# Shaping a minibinder to the surface of HypA

The surface covered by this binder lies on HypA, a hydrogenase maturation factor from a Candidatus Bathyarchaeota archaeon. A short helix displays phenylalanine, leucine and isoleucine side chains, flanked by a charged loop and strand and by a rim bearing histidines.

Target sequence: MSPPPYFFRAGLHELTTAQSILSTVLRVAAENNAEKVTEIALEISILSHLDKDQLTFCLKTLAEETPAEGARIRVTRRPVTVSCNKCGYKGPVKAEGDPFEALISIKCPECDGRDLEIEGLNDCIVKHIRIKKQPI

Starting minibinder, 64 residues: GPPETPEEAVERKARGLAELIPESPPRAGRQILQMLVRNKRQSEDPEYRAVVQRLLEVLAEEAQ

The predicted pose of the binder on its target:
């Protein structure tokens, strides 16, 4: 099967991520006897440089001729969550600017330290899907 | 003064990351660096690639 022409306009990161998302979606759909996937909800880390529009385009293109064809794609941004080794804070942190500036700015909101374990460095996750089940 | 050039922005971001990564816990620093390097290989964004490349150069210089 030839690659769709739109793959040449999307970045490799968006294409690879979309392939991984679709593989997960189709596996979960099959495990739940889905006739069709009607919605795919994604969360993109605020630290990610993924382009939302390119990711969505890749995912829609790859989904053609699968049970996920035509699914509504919803994308939200997920804030960074940290665990501070110094004071024990666990929770979200504010991060502003582009993804590099956001990452550089991360400090514990309670003690201003940088001794932090950072949760959710994954660029994108599948939060949930909605399906239409096969009739029995 | 004059506005920051694109090259000055790359240097600023690279040096900010080079300060952050060694000050992070070793596991967190490795995870951050691995994410940046993986994404550089997959990114066509010129600024992204330049920042990560410069970061690696700064870290290598500081290790000497």
């Amino acid at each position: 099967m030839s690659p769709p022409p739109y793959f040449f306009r999307a970045g490799l990161h968006e294409l690879t991520t979309a392939q991984s998302i679709l593989s997960t979606v189709l596996r979960v759909a099959a495990e739940n006897n889905a006739e069709k996937v009607t919605e795919i909800a994604l969360e993109i880390s605020i630290l990610s440089h993924l382009d939302k529009d390119q990711l969505t385009f890749c995912l829609k293109t790859l989904a053609e001729e699968t049970p996920a064809e035509g699914a509504r794609i919803r994308v939200t941004r997920r804030p960074v969550t940290v665990s501070c080794n110094k004071c024990g804070y666990k929770g979200p942190v504010k991060a502003e600017g582009d993804p590099f500036e956001a990452l550089i700015s991360i400090k514990c909101p309670e003690c201003d330290g940088r001794d932090l374990e950072i949760e959710g460095l994954n660029d994108c996750i599948v939060k949930h899907i909605r399906i239409k089940k096969q009739p029995i | 003064g004059p506005p920051e050039t694109p090259e000055e922005a790359v240097e600023r971001k690279a040096r900010g990351l080079a300060e952050l990564i060694p000050e992070s816990p070793p596991r967190a620093g490795r995870q951050i660096l691995q994410m940046l390097v993986r994404n550089k290989r997959q990114s066509e964004d010129p600024e992204y690639r330049a920042v990560v490349q410069r970061l690696l150069e700064v870290l290598a210089e500081e290790a000497q």

The structures and binding effects described here, however plausible, are computed predictions and have not been measured.

At the outset, binder residues L17, L20, I32, L36, Y48, V51 and V52 cover the hydrophobic patch formed by target F100, L103 and I104. Each round mutates the best design so far, and every mutation is in the binder.

## The hydrophobic patch and its borders

Round 1 makes L20V/I32V, shortening two side chains that rest on target L103. The short version of the prediction: likely no change in binding. V32 still meets that leucine, while V20 lies against target I104 and R114, so the new contacts may offset the lost one. The starting design stays.

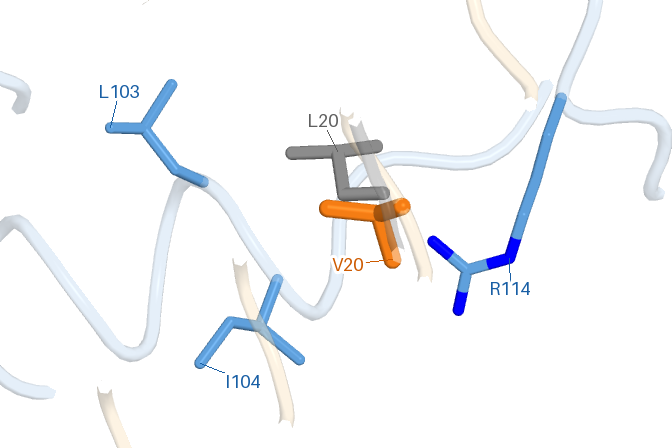
L20V beside target L103, I104 and R114, with the old side chain gray, the new one orange and target residues blue. Dashes in these pictures mark polar contacts in a single prediction; only those that persist from model to model count as bonds in the text.

Round 2 makes L17I/E19D/N39D/E47Y. L17 spans the hydrophobic patch, E19 grazes target R114, N39 meets target H13 and hydrogen-bonds to D123, and E47 sits near the like charge of target D98. From what the model says, the set likely diminishes binding greatly, and it is dropped. No reliable bound structure emerges, so no contacts explain the loss.

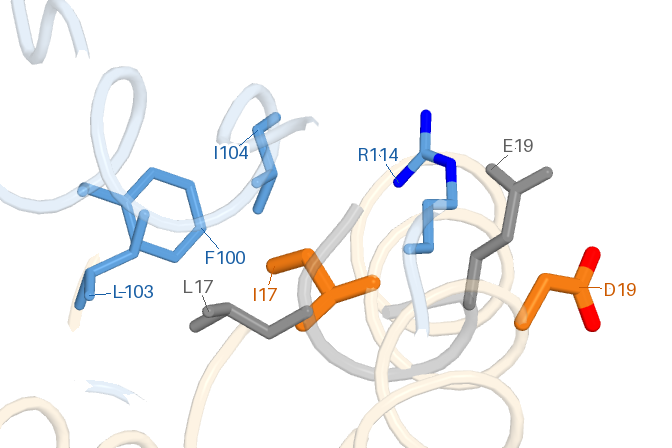
L17I and E19D near target F100, L103, I104 and R114.

Round 3 makes L20V/Q42M/V51T/Q53A. L20 touches target L103 and V51 touches target F100. Q42 lies against target L12 and H13, hydrogen-bonding to the histidine, while Q53 has no lasting contact. After these mutations, the binder is predicted to bind tighter, and all four are carried forward.

V20 now meets target I104, T51 stays on target F100, and neither M42 nor A53 holds a contact. Binder N39 lets go of its partners, while binder K40 settles against target H13 and H49 and forms a salt bridge with E14. This rearranged rim may account for the gain, but no single mutation can be credited.

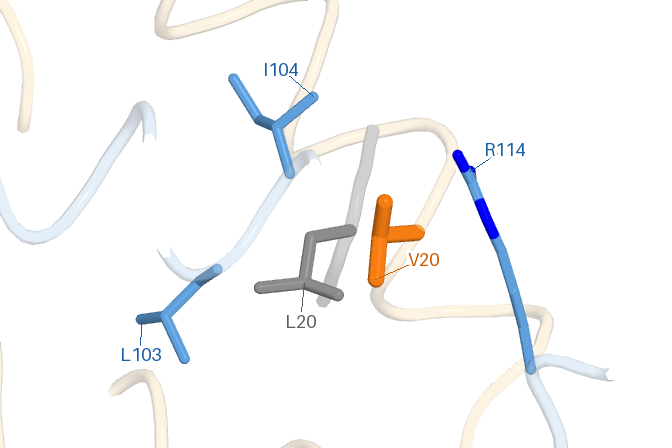
L20V with target L103, I104 and R114.

## The strand and the histidine rim

Round 4 makes A28M/I32V. Both original residues touch target I118, and I32 also reaches target L103. Predicted binding by this variant trails far behind that of the best design so far, and it is dropped. M28 stays on target I118, V32 keeps only L103, and binder K40 leaves the target histidines. A bulky methionine may displace the second helix enough to disturb the rim.

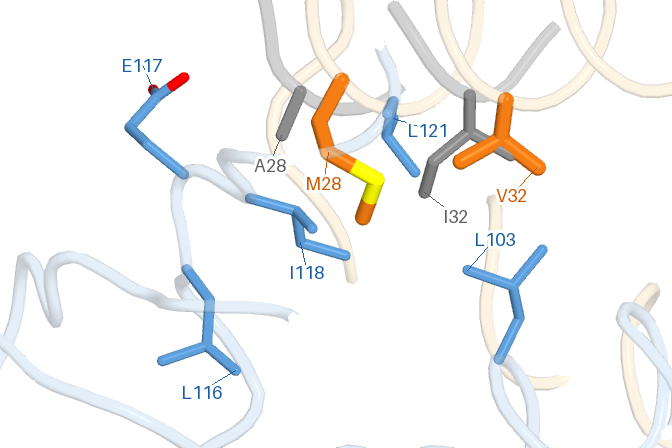
A28M and I32V among target L103, I118 and L121.

Round 5 makes M35L/K40Y. M35 rests on target L121, and K40 engages target H13, E14 and H49. Against the best design so far, the pair is predicted to give a poorer binder and is set aside. L35 only brushes the target, and Y40 finds no stable partner. Leucine's shorter reach and the missing lysine charge probably outweigh a new salt bridge from binder R38 to target D123.

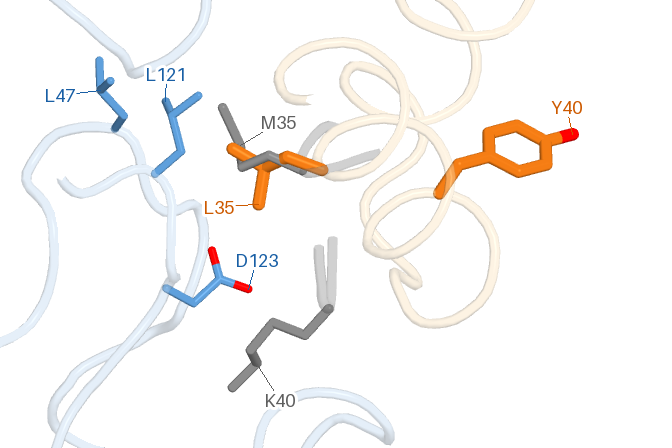
K40Y and M35L with target L47, L121 and D123, the old binder laid onto the new pose.

## The charged loop and neighboring surfaces

Round 6 makes E8Q/S24L. E8 has no regular partner, and S24 just reaches target R114. The E8Q/S24L form is predicted to grip the target more tightly and becomes the best design so far. Q8 remains free, while L24 and binder V20 both lie against target R114. Arginine's hydrocarbon stem offers a surface for nonpolar side chains, which makes leucine the plausible contributor, although it is not tested alone.

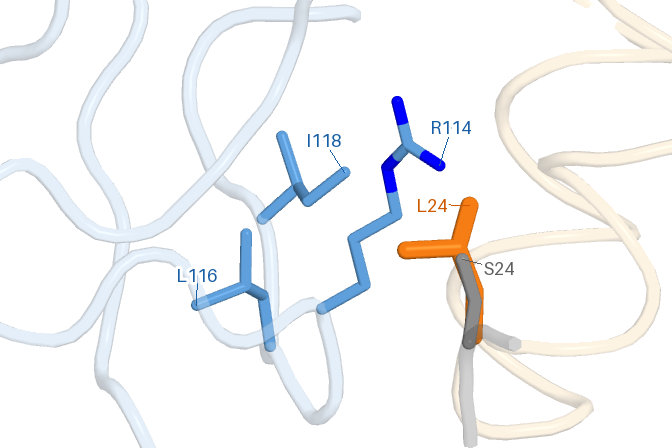
S24L beside target R114, L116 and I118.

Round 7 makes R12W/K13E/L17Y/A28L. R12 and K13 form salt bridges with target E101 and D98, respectively, L17 covers the hydrophobic patch, and A28 touches target I118. In short, the prediction is much worse binding, and the set is discarded. There is no dependable pose to inspect, though repulsion between E13 and the target's acids, or crowding at binder positions 17 and 28, could contribute.

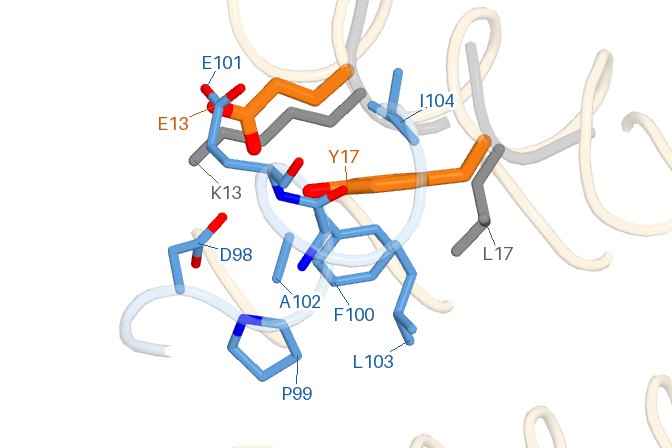
L17Y and K13E near target D98, F100, E101, L103 and I104, the variant laid onto the earlier design's pose.

Round 8 makes G16S/R27H. G16 skims target I104, and R27 forms salt bridges with target E117 and E119. According to the model, the pair likely diminishes binding, so it is not kept. S16 gains contact with target I104, but H27 scarcely reaches E117. Histidine, shorter and mostly uncharged, is probably a poor substitute beside these acids.

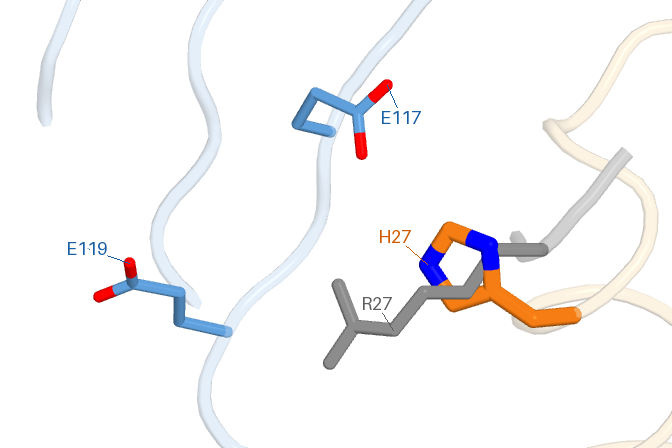
R27H with target E117 and E119.

Round 9 makes P25M/I32F/R41T/Y48F. P25 lies along target D115, L116 and E117, while I32 and Y48 touch target L103 and F100, respectively. R41 meets target H49 and pairs with D98. After these mutations, the binder is expected to bind far more loosely, and none is retained. The model cannot place the variant with confidence, leaving the cause unresolved.

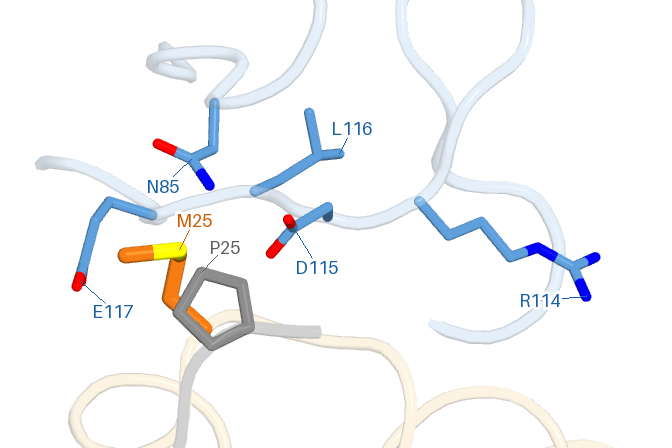
P25M near target D115, L116 and E117.

## Salt bridges around the edge

Round 10 makes R12V/R41M, replacing the arginines that pair with target E101 and D98. Computed binding by this variant resembles that of the best design so far, which stays in place. Neither new residue holds the target, but binder Q31, R38 and M42 pick up target L121, D123 and H13, respectively. The original salt bridges may be worth little, as is common near solvent, or the new contacts may compensate.

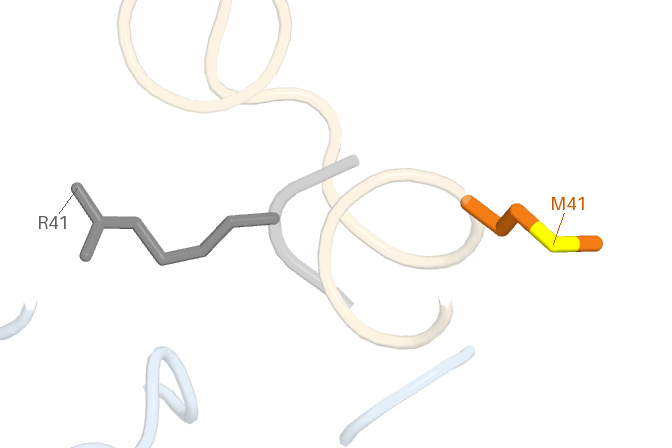
R41M, the old binder laid onto the new pose, with no target residue close enough to draw.

Round 11 makes L24M/P25R/A28N/K40V. L24, P25 and A28 line the target from R114 to I118, and K40 pairs with target E14. Against the best design so far, the set is predicted to leave a poorer binder and is dropped. The pose shifts: M24 moves to target I118, R25 pairs with target D115 and E117, and N28 hydrogen-bonds to the target backbone at I118. V40 has no partner. The added polar contacts apparently fail to repay the altered fit and the lost lysine.

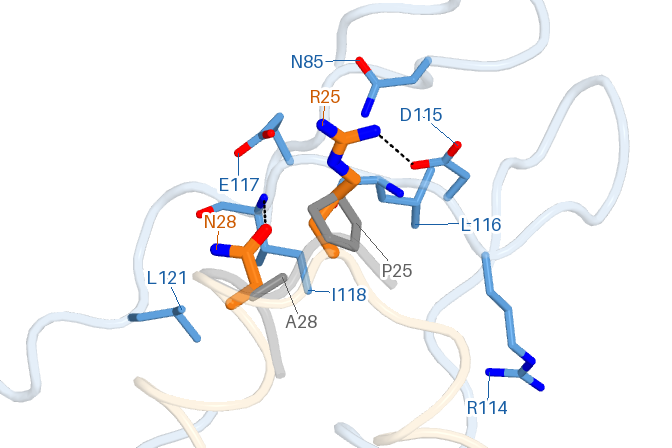
P25R and A28N beside target D115, E117 and I118.

Round 12 makes R12Q/E23Q/R27K/R41M. All four original residues form salt bridges, with target E101, R114, E117 and E119 together, and D98, in that order. This form is predicted to grip less tightly and is not kept. Q23 hydrogen-bonds to target R114, and the other three lose steady contact. Since round 10 tolerates losing R12 and R41, suspicion falls on binder positions 23 and 27.

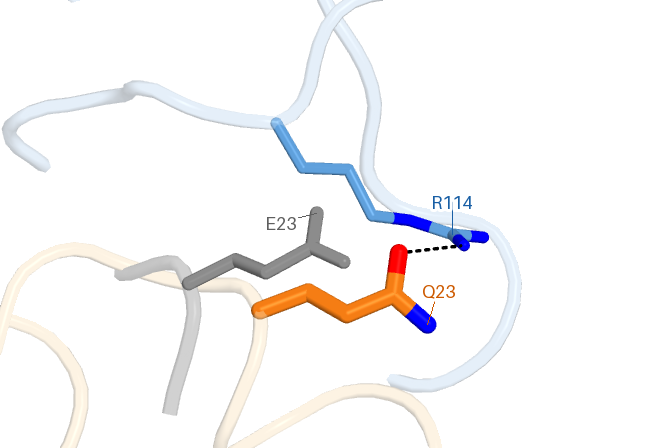
E23Q beside target R114.

## The second helix and its flanking contacts

Round 13 makes E7A/I32V. E7 has no lasting contact, and I32 rests on target L103. The short version from the model: likely better binding, so both are carried forward. A7 stays free and V32 keeps the same partner. Binder L55 now reaches target F100, and binder R41 meets target P99 and hydrogen-bonds to the backbone of target L47.

The binder may seat itself more closely. Yet I32V also appears in rounds 1 and 4 without a gain, so any benefit from valine may depend on its surroundings, and E7A could matter too.

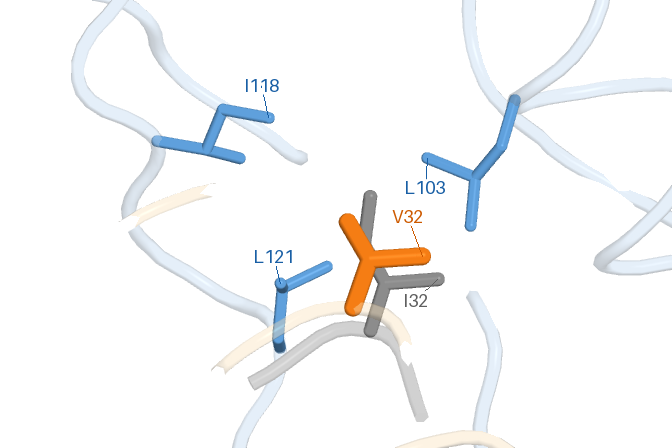
I32V among target L103, I118 and L121.

Round 14 makes E23Y/E44N. E23 forms a salt bridge with target R114, and E44 grazes target H49. From what the model says, the pair likely diminishes binding sharply, and it is dropped. Y23 touches the arginine without complementing its charge, N44 is unengaged, and binder V20 and A28 lose target R114 and I118, respectively. Together with round 12, this suggests that binder position 23 needs an acid.

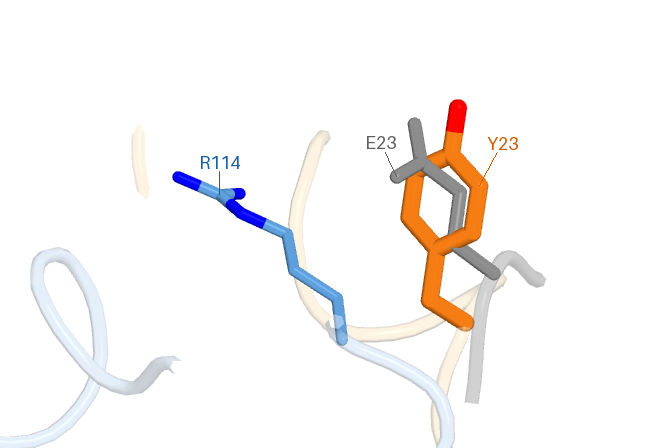
E23Y beside target R114.

Round 15 makes L24I/L36V/N39H/K40H. L24 touches target R114 and I118, L36 rests on target F100, N39 brushes the rim, and K40 engages target H13, E14 and H49. After these mutations, the binder is predicted to bind much more loosely, and the set is discarded. H39 gains a hydrogen bond to target H13, but I24 loses target I118, V36 hardly reaches target F100, and binder H40 and R41 disengage. Thinner packing and a weakened rim probably both contribute.

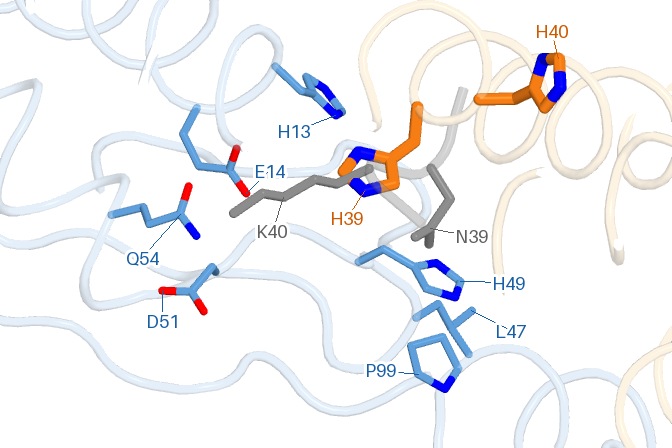
N39H and K40H near target H13, E14 and H49.

Round 16 makes A28V/V52I, enlarging residues that touch target I118 and F100, respectively. Modelled binding by this variant falls far short of that of the best design so far, and neither mutation is kept. Both contacts survive and V28 adds target E117, but binder L24 loses target I118 and binder K40 loses its salt bridge. Extra bulk at either site may wedge the surfaces apart.

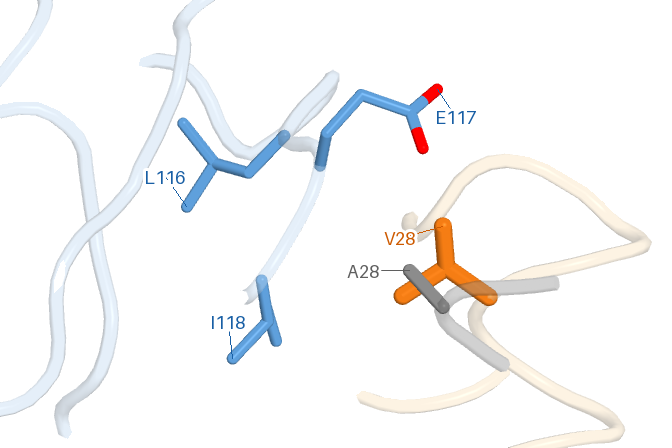
A28V beside target L116, E117 and I118.

Round 17 makes L24N/A28P. Both original residues touch target I118, and L24 also covers target R114. Against the best design so far, the pair is predicted to leave a far poorer binder and is dropped. No trustworthy pose is available, but asparagine removes nonpolar surface and proline may distort the second helix.

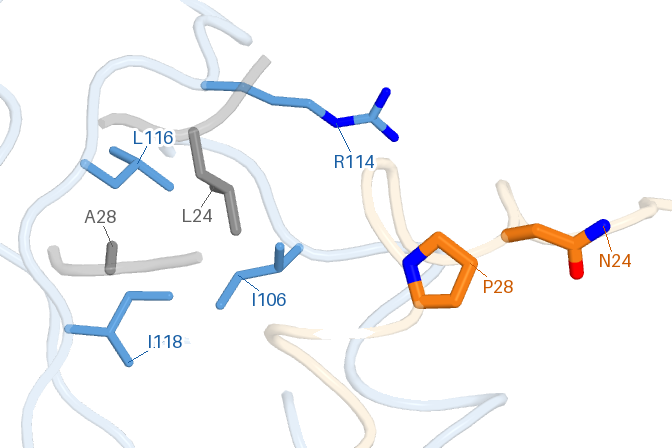
A28P and L24N near target R114, L116 and I118, the variant laid onto the earlier design's pose.

## The whole interface

The overall best design comes from round 13 and carries E7A/E8Q/L20V/S24L/I32V/Q42M/V51T/Q53A. It is predicted to bind far better than the start, with a confidently modelled interface.

Final sequence: GPPETPAQAVERKARGLAEVIPELPPRAGRQVLQMLVRNKRMSEDPEYRATVARLLEVLAEEAQ

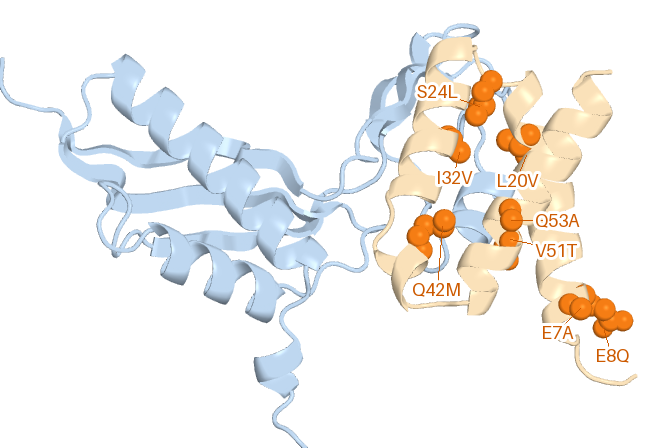
The final complex, with the target pale blue, the binder pale orange and side chains that differ from the start as orange spheres.

The predictions favor a close, largely nonpolar cover for the hydrophobic patch. Binder L17, L36, Y48, T51, V52 and L55 surround target F100, while binder V32 and V20 meet target L103 and I104. Along the target's loop and strand, they favor leucine at binder position 24, proline at 25, a small alanine at 28 and a long methionine at 35.

At the edges, the favored charges are binder E23 facing target R114, binder K40 facing target E14, and probably binder K13 and R27 near the target's acids. Binder R12 and R41 appear more replaceable, at least in round 10. The changes to avoid are added bulk at position 28, shorter side chains at 35 and 36, and loss of charge at 23 or 40, although each of these lessons rests on mutations made in combination.